# Substitutions in a nanobody against ribonuclease P protein component 2

The target, ribonuclease P protein component 2 from a Candidatus Woesearchaeota archaeon: MAAIKALMPSQREKKRYLAFEAIAEKEFANSIMKLVVREITKFLGELGMAKAGIMIIPTQKNNQGILRIDHKHVNEVKAALTLIKEIDNQQVIVRSLGVSGILNKAQVYTR

The starting nanobody: QVQLVESGGGLVQPGRSLRLSCAASGYPDGIFLMAWYRQAPGKQRELVASITSRRITIYADSVKGRFTISRDNGKNTVYLQMNSLKPEDTAVYYCNVDFGLYWGQGTQVTVSS

Predicted structure:
Amino acid sequence: MAAIKALMPSQREKKRYLAFEAIAEKEFANSIMKLVVREITKFLGELGMAKAGIMIIPTQKNNQGILRIDHKHVNEVKAALTLIKEIDNQQVIVRSLGVSGILNKAQVYTR
Amino acid sequence: QVQLVESGGGLVQPGRSLRLSCAASGYPDGIFLMAWYRQAPGKQRELVASITSRRITIYADSVKGRFTISRDNGKNTVYLQMNSLKPEDTAVYYCNVDFGLYWGQGTQVTVSS
Repeated sequence: MAAIKALMPSQREKKRYLAFEAIAEKEFANSIMKLVVREITKFLGELGMAKAGIMIIPTQKNNQGILRIDHKHVNEVKAALTLIKEIDNQQVIVRSLGVSGILNKAQVYTR
Repeated sequence: QVQLVESGGGLVQPGRSLRLSCAASGYPDGIFLMAWYRQAPGKQRELVASITSRRITIYADSVKGRFTISRDNGKNTVYLQMNSLKPEDTAVYYCNVDFGLYWGQGTQVTVSS
């Protein structure tokens, strides 16, 4: 028998932490998180956002963020992030820095 | 400035009911999502229930059928009716708007004899 026991589906971590950053010409005066969540709502809709179980996790840098997401919805949130073209009246590139089931590991991606 | 004021917590016996309310003020836009989270000692803060501006609701499995979330969009107020309370419902309950952007200070709910 293996020393590492396979977890039952009900025992698995069901949340994922998606770290990301926005790259823009000018620094952001405030955290991008309110605007990012507004933008991804345009792509997912109210029902999609509610089902995704999204929760903002505070980060230190204004141009970075972490979202806690239900594991079944990570890919659609990642896709929605890549569709954001503008935040705070400036063009941006939003890119994923990493995804983890463990918050502490996700926080390593944000400096 | 945004303020979230929770009320309605307290100490109750198992099987009883409590009704929580949370009024949001200072929020310049319409509030998309209002929610209740709870955190028991040593545990992560977990979603209890959420409700969108169009009244689409999500409930944690542990509270379905016992708890009812509702909102008054005109008052920017969210309510949580908690029926058939159990000792495992003991936690600090936090009001939240827009996916964790703003949190209340929390209100203690204790279910004990």

The site spans helical target residues, including basic Lys34 and Arg38, acidic Glu46 and nonpolar Val37, Leu47, Met49 and Ala50, and a strand carrying Met55 and Ile56. The binder's CDR1 loop lies near the basic pair, CDR2 near Glu46, and CDR3 along the strand. Numbering is sequential along each chain, not by an antibody scheme.

All structures and binding effects here are computed rather than measured. Each mutant is made from, and compared with, the best design so far, called the working design.

## Phenylalanine 32 to leucine

Problem: What does a smaller hydrophobic side chain do in CDR1?

Solution: It is predicted to stabilize the complex greatly, and this mutant becomes the working design. Phe32 rested on the target's Glu46 and Met49, whereas Leu32 lies against Arg38 and Thr41. The binder's Tyr27 and Gly30 backbone gain hydrogen bonds to Arg38, although Asp29 loses its salt bridge there. Leucine may let the loop settle better against the helix.

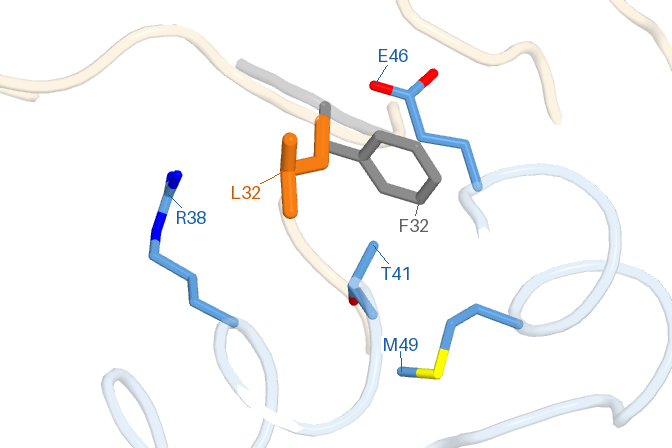
Phenylalanine 32 to leucine near Arg38, Thr41, Glu46 and Met49, with the old side chain gray, the new one orange and target residues blue. In every panel, a dashed line is a polar contact in that particular model; only those that persist from model to model count as bonds in the text.

## Threonine 52 to serine, isoleucine 56 to valine

Problem: How does trimming two CDR2 side chains affect binding?

Solution: The pair is predicted to destabilize the complex and is dropped. Ser52 adds a hydrogen bond to the target's Glu46, but Val56 no longer reaches Leu47, and the binder's Ser53 loses its backbone bond to Glu46. Neither substitution can be blamed separately.

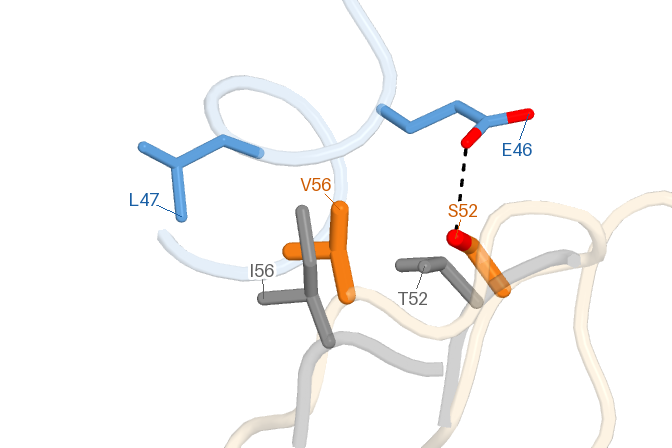
Threonine 52 to serine and isoleucine 56 to valine, with target Glu46 and Leu47.

## Glycine 30 to tryptophan

Problem: What follows from adding a large ring to CDR1?

Solution: Destabilization is predicted, so Gly30 stays. Trp30 keeps the backbone hydrogen bond to the target's Arg38 but finds no packing, while the binder's Leu32 leaves Arg38 for Glu46. In this setting the ring seems to disturb its neighbors without compensation.

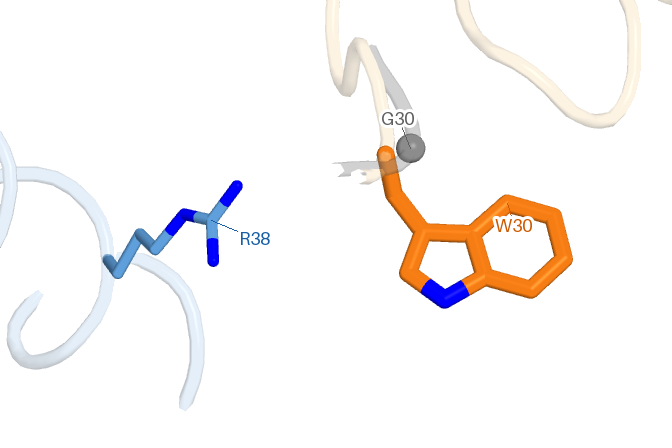
Glycine 30 to tryptophan, with target Arg38.

## Serine 53 to glutamate

Problem: How does a negative charge fare at this CDR2 position?

Solution: The mutant is predicted to destabilize the complex and is set aside. Ser53 formed hydrogen bonds with the target's Glu46. Glu53 instead brings a like charge close to it, making repulsion a likely cause.

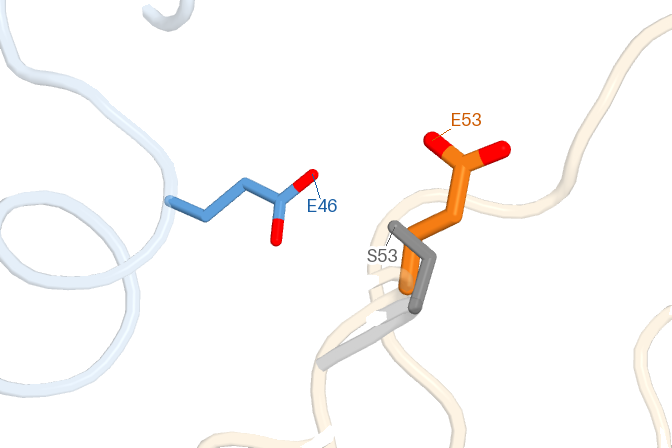
Serine 53 to glutamate, with target Glu46.

## Leucine 101 to tyrosine

Problem: What happens when this CDR3 residue becomes aromatic?

Solution: The predicted result is a much less stable complex, and Leu101 remains. Tyr101 keeps leucine's contacts with the target's Lys34 and Ile56 and adds Met33, but the binder's Asp29 loses its salt bridge to Lys34. The ring may crowd that charge pair.

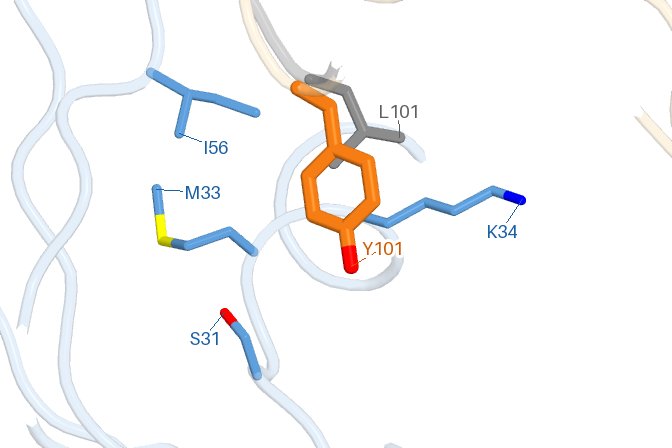
Leucine 101 to tyrosine, with target Met33, Lys34 and Ile56.

## Tyrosine 27 to aspartate, glycine 30 to tyrosine, isoleucine 58 to glycine

Problem: How do two CDR1 substitutions combine with one in CDR2?

Solution: Together they are predicted to destabilize the complex greatly and are discarded. Tyr30 packs against the target's Arg38 but loses the backbone bond. Asp27 gives up tyrosine's contacts with Lys34 and Arg38, and Gly58 has no side chain to cover Ala50. These losses probably outweigh the new packing.

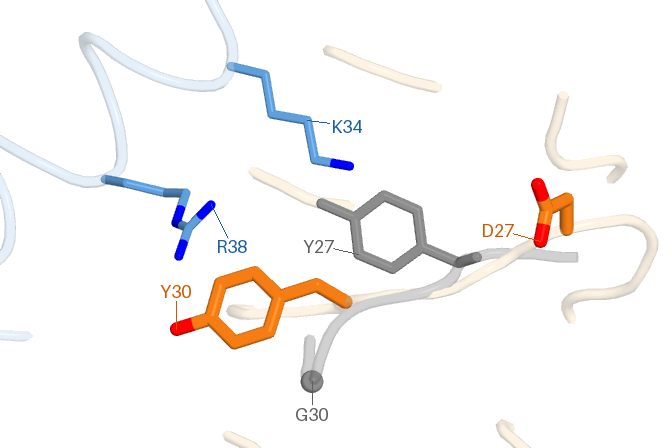
Glycine 30 to tyrosine and tyrosine 27 to aspartate, with target Lys34 and Arg38.

## Aspartate 98 to leucine

Problem: What does exchanging a CDR3 charge for a nonpolar group do?

Solution: A large destabilization is predicted, so Asp98 stays. It formed a salt bridge with the target's Arg38, which leucine cannot do. The mutant has no reliably modelled binding position, suggesting that this charge helps anchor the nanobody.

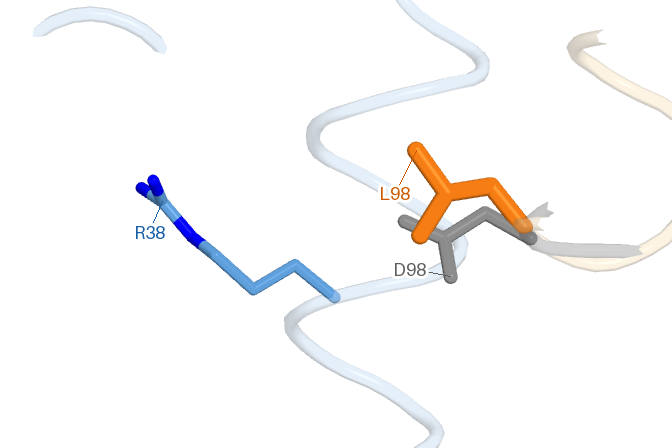
Aspartate 98 to leucine, with target Arg38.

## Aspartate 29 to lysine, isoleucine 58 to phenylalanine

Problem: What comes of a CDR1 charge reversal plus a CDR2 ring?

Solution: This mutant is predicted to destabilize the complex severely and is not kept. Phe58 retains contact with the target's Ala50 and adds Lys51, but Lys29 forfeits the salt bridge to Lys34. A positive charge plausibly suits that basic patch poorly, though its effect is not isolated.

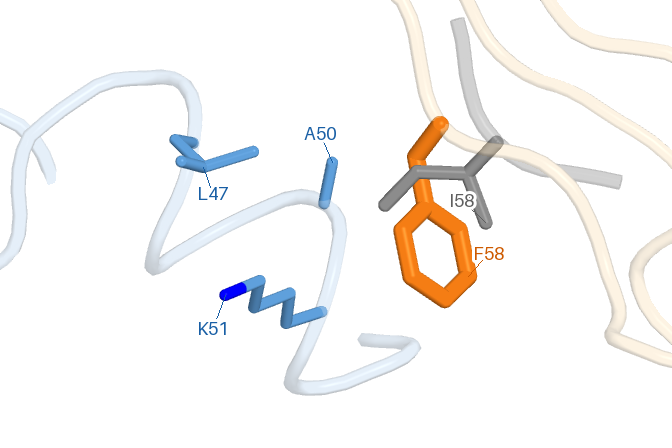
Isoleucine 58 to phenylalanine, with target Leu47, Ala50 and Lys51.

## Leucine 32 to threonine, serine 50 to tyrosine, leucine 101 to valine

Problem: How does one substitution in each CDR affect the complex?

Solution: The trio is predicted to destabilize it, leaving the working design unchanged. Tyr50, unlike the barely engaged serine, hydrogen-bonds to the target backbone at Glu46 and Ala50. However, Thr32 loses Arg38 and Thr41, and Val101 loses the target's Ile56. The shorter side chains may surrender more than tyrosine gains.

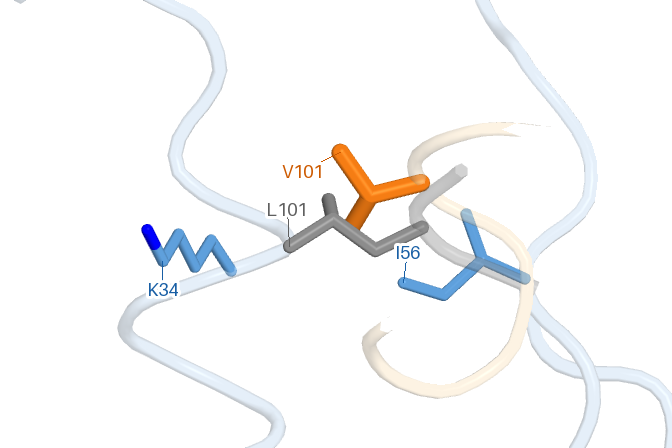
Leucine 101 to valine, with target Lys34 and Ile56.

## Serine 50 to tyrosine, serine 53 to threonine, isoleucine 58 to leucine

Problem: What do three substitutions within CDR2 do?

Solution: Predicted stability falls, and none is retained. Tyr50 bonds to the backbone of the target's Glu46, and Leu58 spreads across Leu47, Ala50 and Lys51. Yet Thr53 loses serine's bonds to Glu46, and the binder's Ile56 leaves Leu47. The new contacts seem to come at the expense of existing ones.

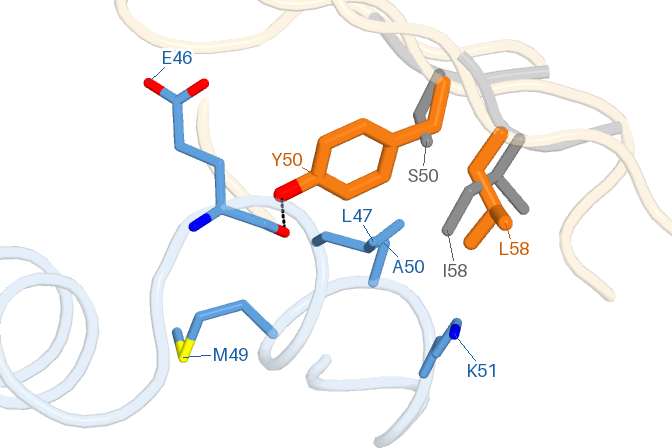
Isoleucine 58 to leucine and serine 50 to tyrosine, with target Glu46, Leu47, Ala50 and Lys51.

## Phenylalanine 99 to alanine

Problem: What is the effect of removing this CDR3 ring?

Solution: Removal is predicted to destabilize the complex, so Phe99 stays. Ala99 preserves the backbone hydrogen bond with the target's Ile56 and still touches Ile54, but cannot reach Val37 or Met49. This hydrophobic patch appears to need a large side chain.

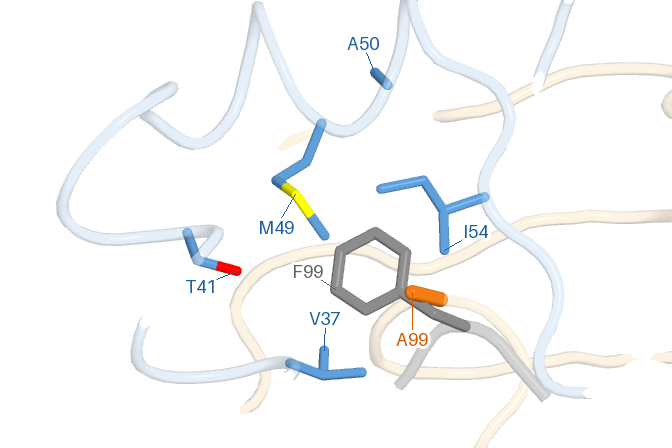
Phenylalanine 99 to alanine, with target Val37, Met49 and Ile54.

## Tyrosine 27 to histidine, serine 53 to alanine, glycine 100 to serine

Problem: How do these substitutions, spread over all three CDRs, fare?

Solution: They are predicted to destabilize the complex greatly and are dropped. Previously, Tyr27 engaged the target's Lys34 and Arg38, Ser53 bonded to Glu46, and Gly100 grazed Met55 and Ile56. The mutant cannot be placed with confidence, so contacts cannot identify the cause.

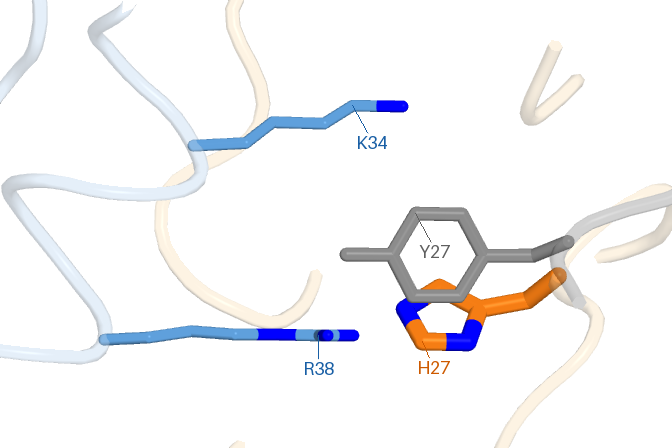
Tyrosine 27 to histidine, with target Lys34 and Arg38.

## Tyrosine 27 to aspartate, threonine 52 to phenylalanine, aspartate 98 to valine

Problem: What happens when an acid leaves CDR3, another enters CDR1, and CDR2 gains a ring?

Solution: Strong destabilization is predicted, and the mutant is discarded. Its binding position is uncertain. Losing Asp98's salt bridge to the target's Arg38 echoes the Leu98 mutant, but replacing Tyr27 or enlarging residue 52 beside Glu46 could also contribute.

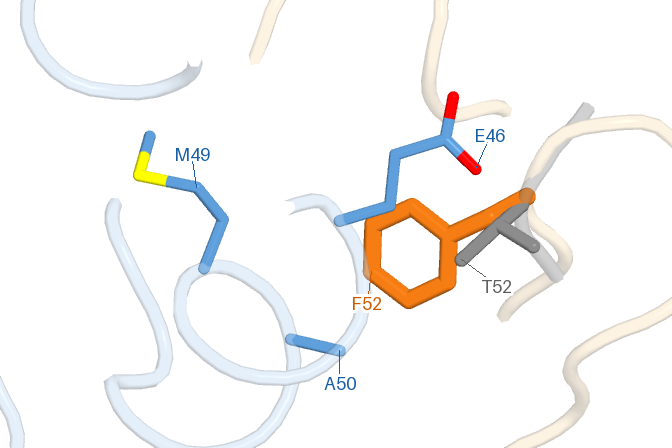
Threonine 52 to phenylalanine, with target Glu46, Met49 and Ala50.

## Aspartate 29 to tryptophan

Problem: How does a ring compare with an acid here in CDR1?

Solution: Tryptophan is predicted to destabilize the complex, so Asp29 remains. Trp29 lies against the target's Lys34, Leu35 and Arg38, but this packing apparently does not repay the lost salt bridge to Lys34.

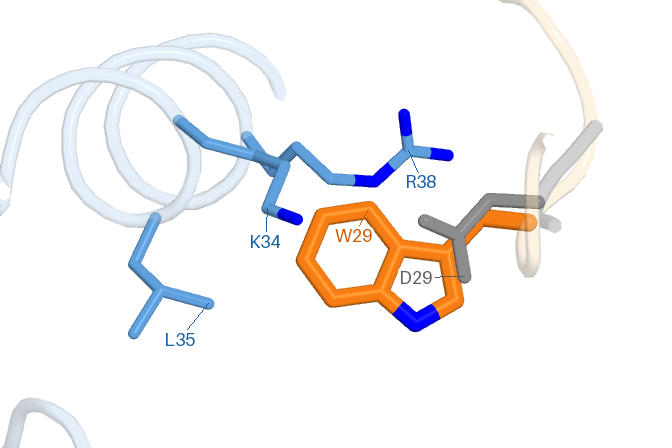
Aspartate 29 to tryptophan, with target Lys34, Leu35 and Arg38.

## Glycine 30 to tryptophan, threonine 52 to serine, phenylalanine 99 to tyrosine

Problem: How do two previously tried substitutions behave alongside a new hydroxyl in CDR3?

Solution: The combination is predicted to stabilize the complex greatly and becomes the working design. The nanobody shifts on the target. Trp30 now covers Lys34, Leu35 and Arg38, and its backbone bonds to Lys34. Ser52 hydrogen-bonds to Glu46, while Tyr99 keeps phenylalanine's contacts and adds packing against the target's Ile56. The binder's Tyr27 bond to Arg38 and Asp29 salt bridge are lost. Since Trp30 alone was unfavorable, the gain probably depends on the combination.

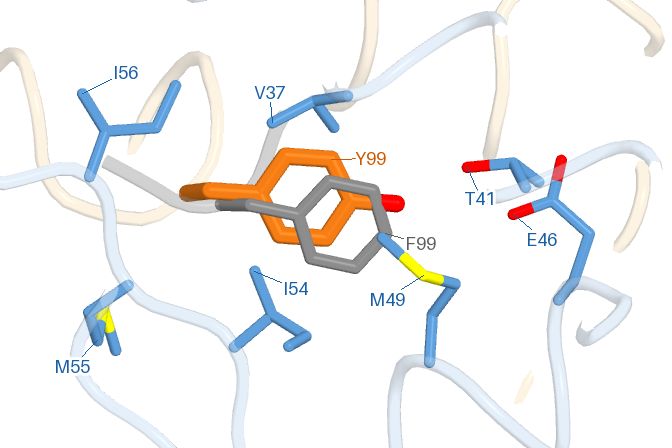
Phenylalanine 99 to tyrosine, with target Val37, Met49, Ile54 and Ile56.

## Serine 53 to glutamate, threonine 57 to proline

Problem: What do these CDR2 substitutions do in the shifted complex?

Solution: They are predicted to stabilize it, and both enter the working design. Ser53 no longer had a steady partner, and Glu53 now forms a salt bridge with the target's Arg38. The earlier shift may explain why glutamate meets an opposite charge this time. Residue 57 makes no lasting contact before or after, though proline could help by stiffening the loop.

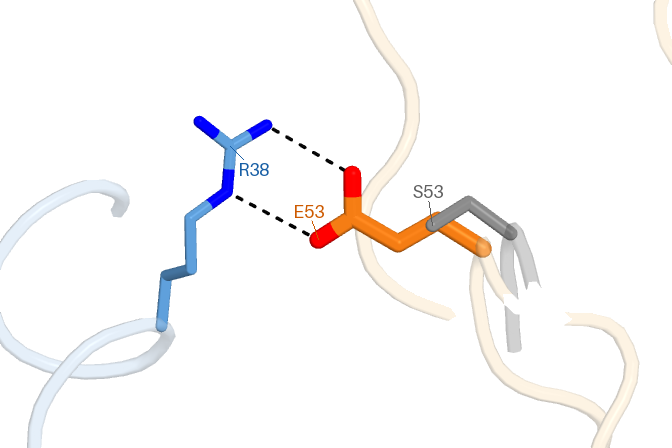
Serine 53 to glutamate, with target Arg38.

## Arginine 55 to leucine, isoleucine 58 to phenylalanine

Problem: How does a more hydrophobic CDR2 fare?

Solution: Predicted stability is essentially unchanged, and the working design stands. Neither Arg55 nor Leu55 steadily touches the target. Phe58 keeps Leu47 and Ala50 but loses Glu46, which gains a salt bridge from the binder's Arg54. These changes may offset each other.

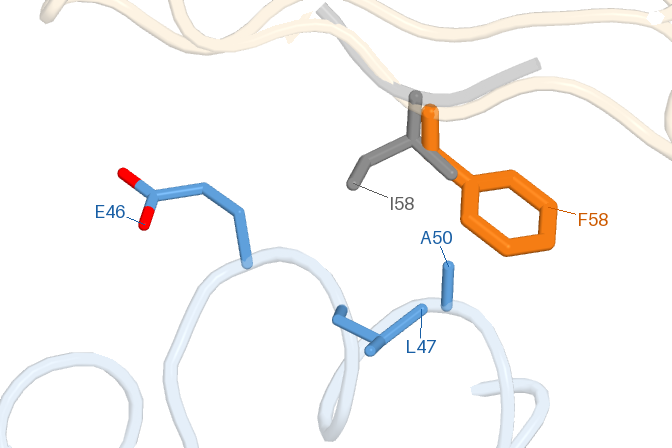
Isoleucine 58 to phenylalanine, with target Glu46, Leu47 and Ala50.

## Tryptophan 30 to glycine, glutamate 53 to alanine

Problem: What follows from shrinking one side chain each in CDR1 and CDR2?

Solution: The pair is predicted to destabilize the complex greatly and is not adopted. Gly30 keeps the backbone bond to the target's Lys34 but loses the packing on Lys34, Leu35 and Arg38, while Ala53 loses the salt bridge to Arg38. Both losses plausibly matter, though their shares are unknown.

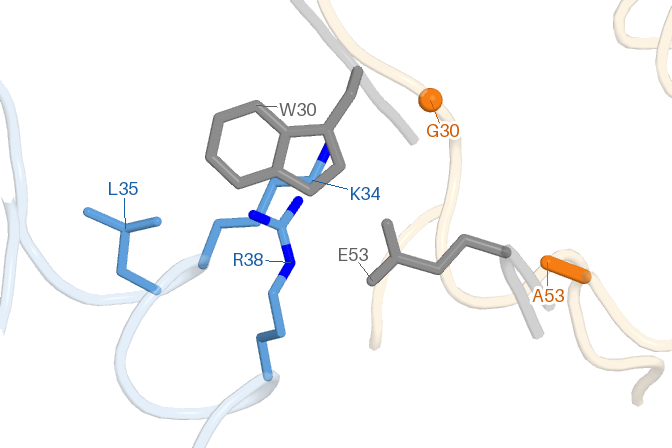
Tryptophan 30 to glycine and glutamate 53 to alanine, with target Lys34, Leu35 and Arg38.

## The resulting design

The best design carries Trp30, Leu32, Ser52, Glu53, Pro57 and Tyr99. Its interface is modelled confidently, and its complex is predicted to be far more stable than the starting one.

Its sequence: QVQLVESGGGLVQPGRSLRLSCAASGYPDWILLMAWYRQAPGKQRELVASISERRIPIYADSVKGRFTISRDNGKNTVYLQMNSLKPEDTAVYYCNVDYGLYWGQGTQVTVSS

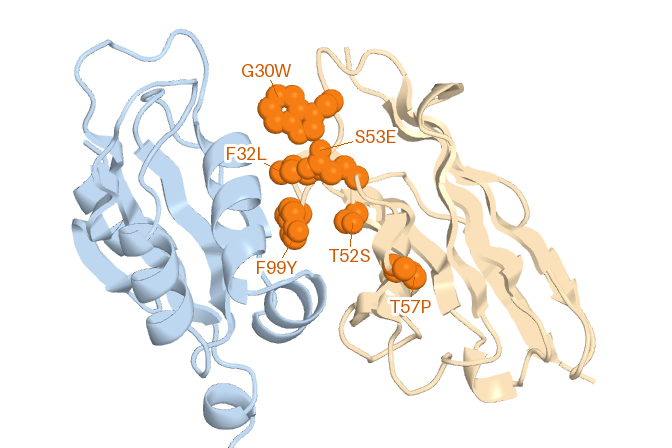
The whole final complex, with the target pale blue, the binder pale orange and side chains that differ from the start as orange spheres.

## What this target wants

The predictions favor meeting the target's basic helix with both acids and packing. In the final model, the binder's Asp29 and Asp98 pair with Lys34 and Glu53 pairs with Arg38, while Trp30 and Leu32 lie along the helix. Trp30 and Glu53 are favored only in combination with other substitutions.

They also favor an aromatic residue at binder position 99, covering the target's Val37, Met49 and Ile54 and bonding through its backbone to Ile56. Leu101 and the framework's Tyr37 and Trp103 extend the packing along the target strand. In CDR2, Ser52 offers a small hydrogen-bond donor to Glu46, and a hydrophobic residue at 58 covers Leu47 and Ala50.

The predictions disfavor removing the acids at 29 or 98, shrinking 99 to alanine, placing tyrosine at 101, and bringing a negative charge close to the target's Glu46.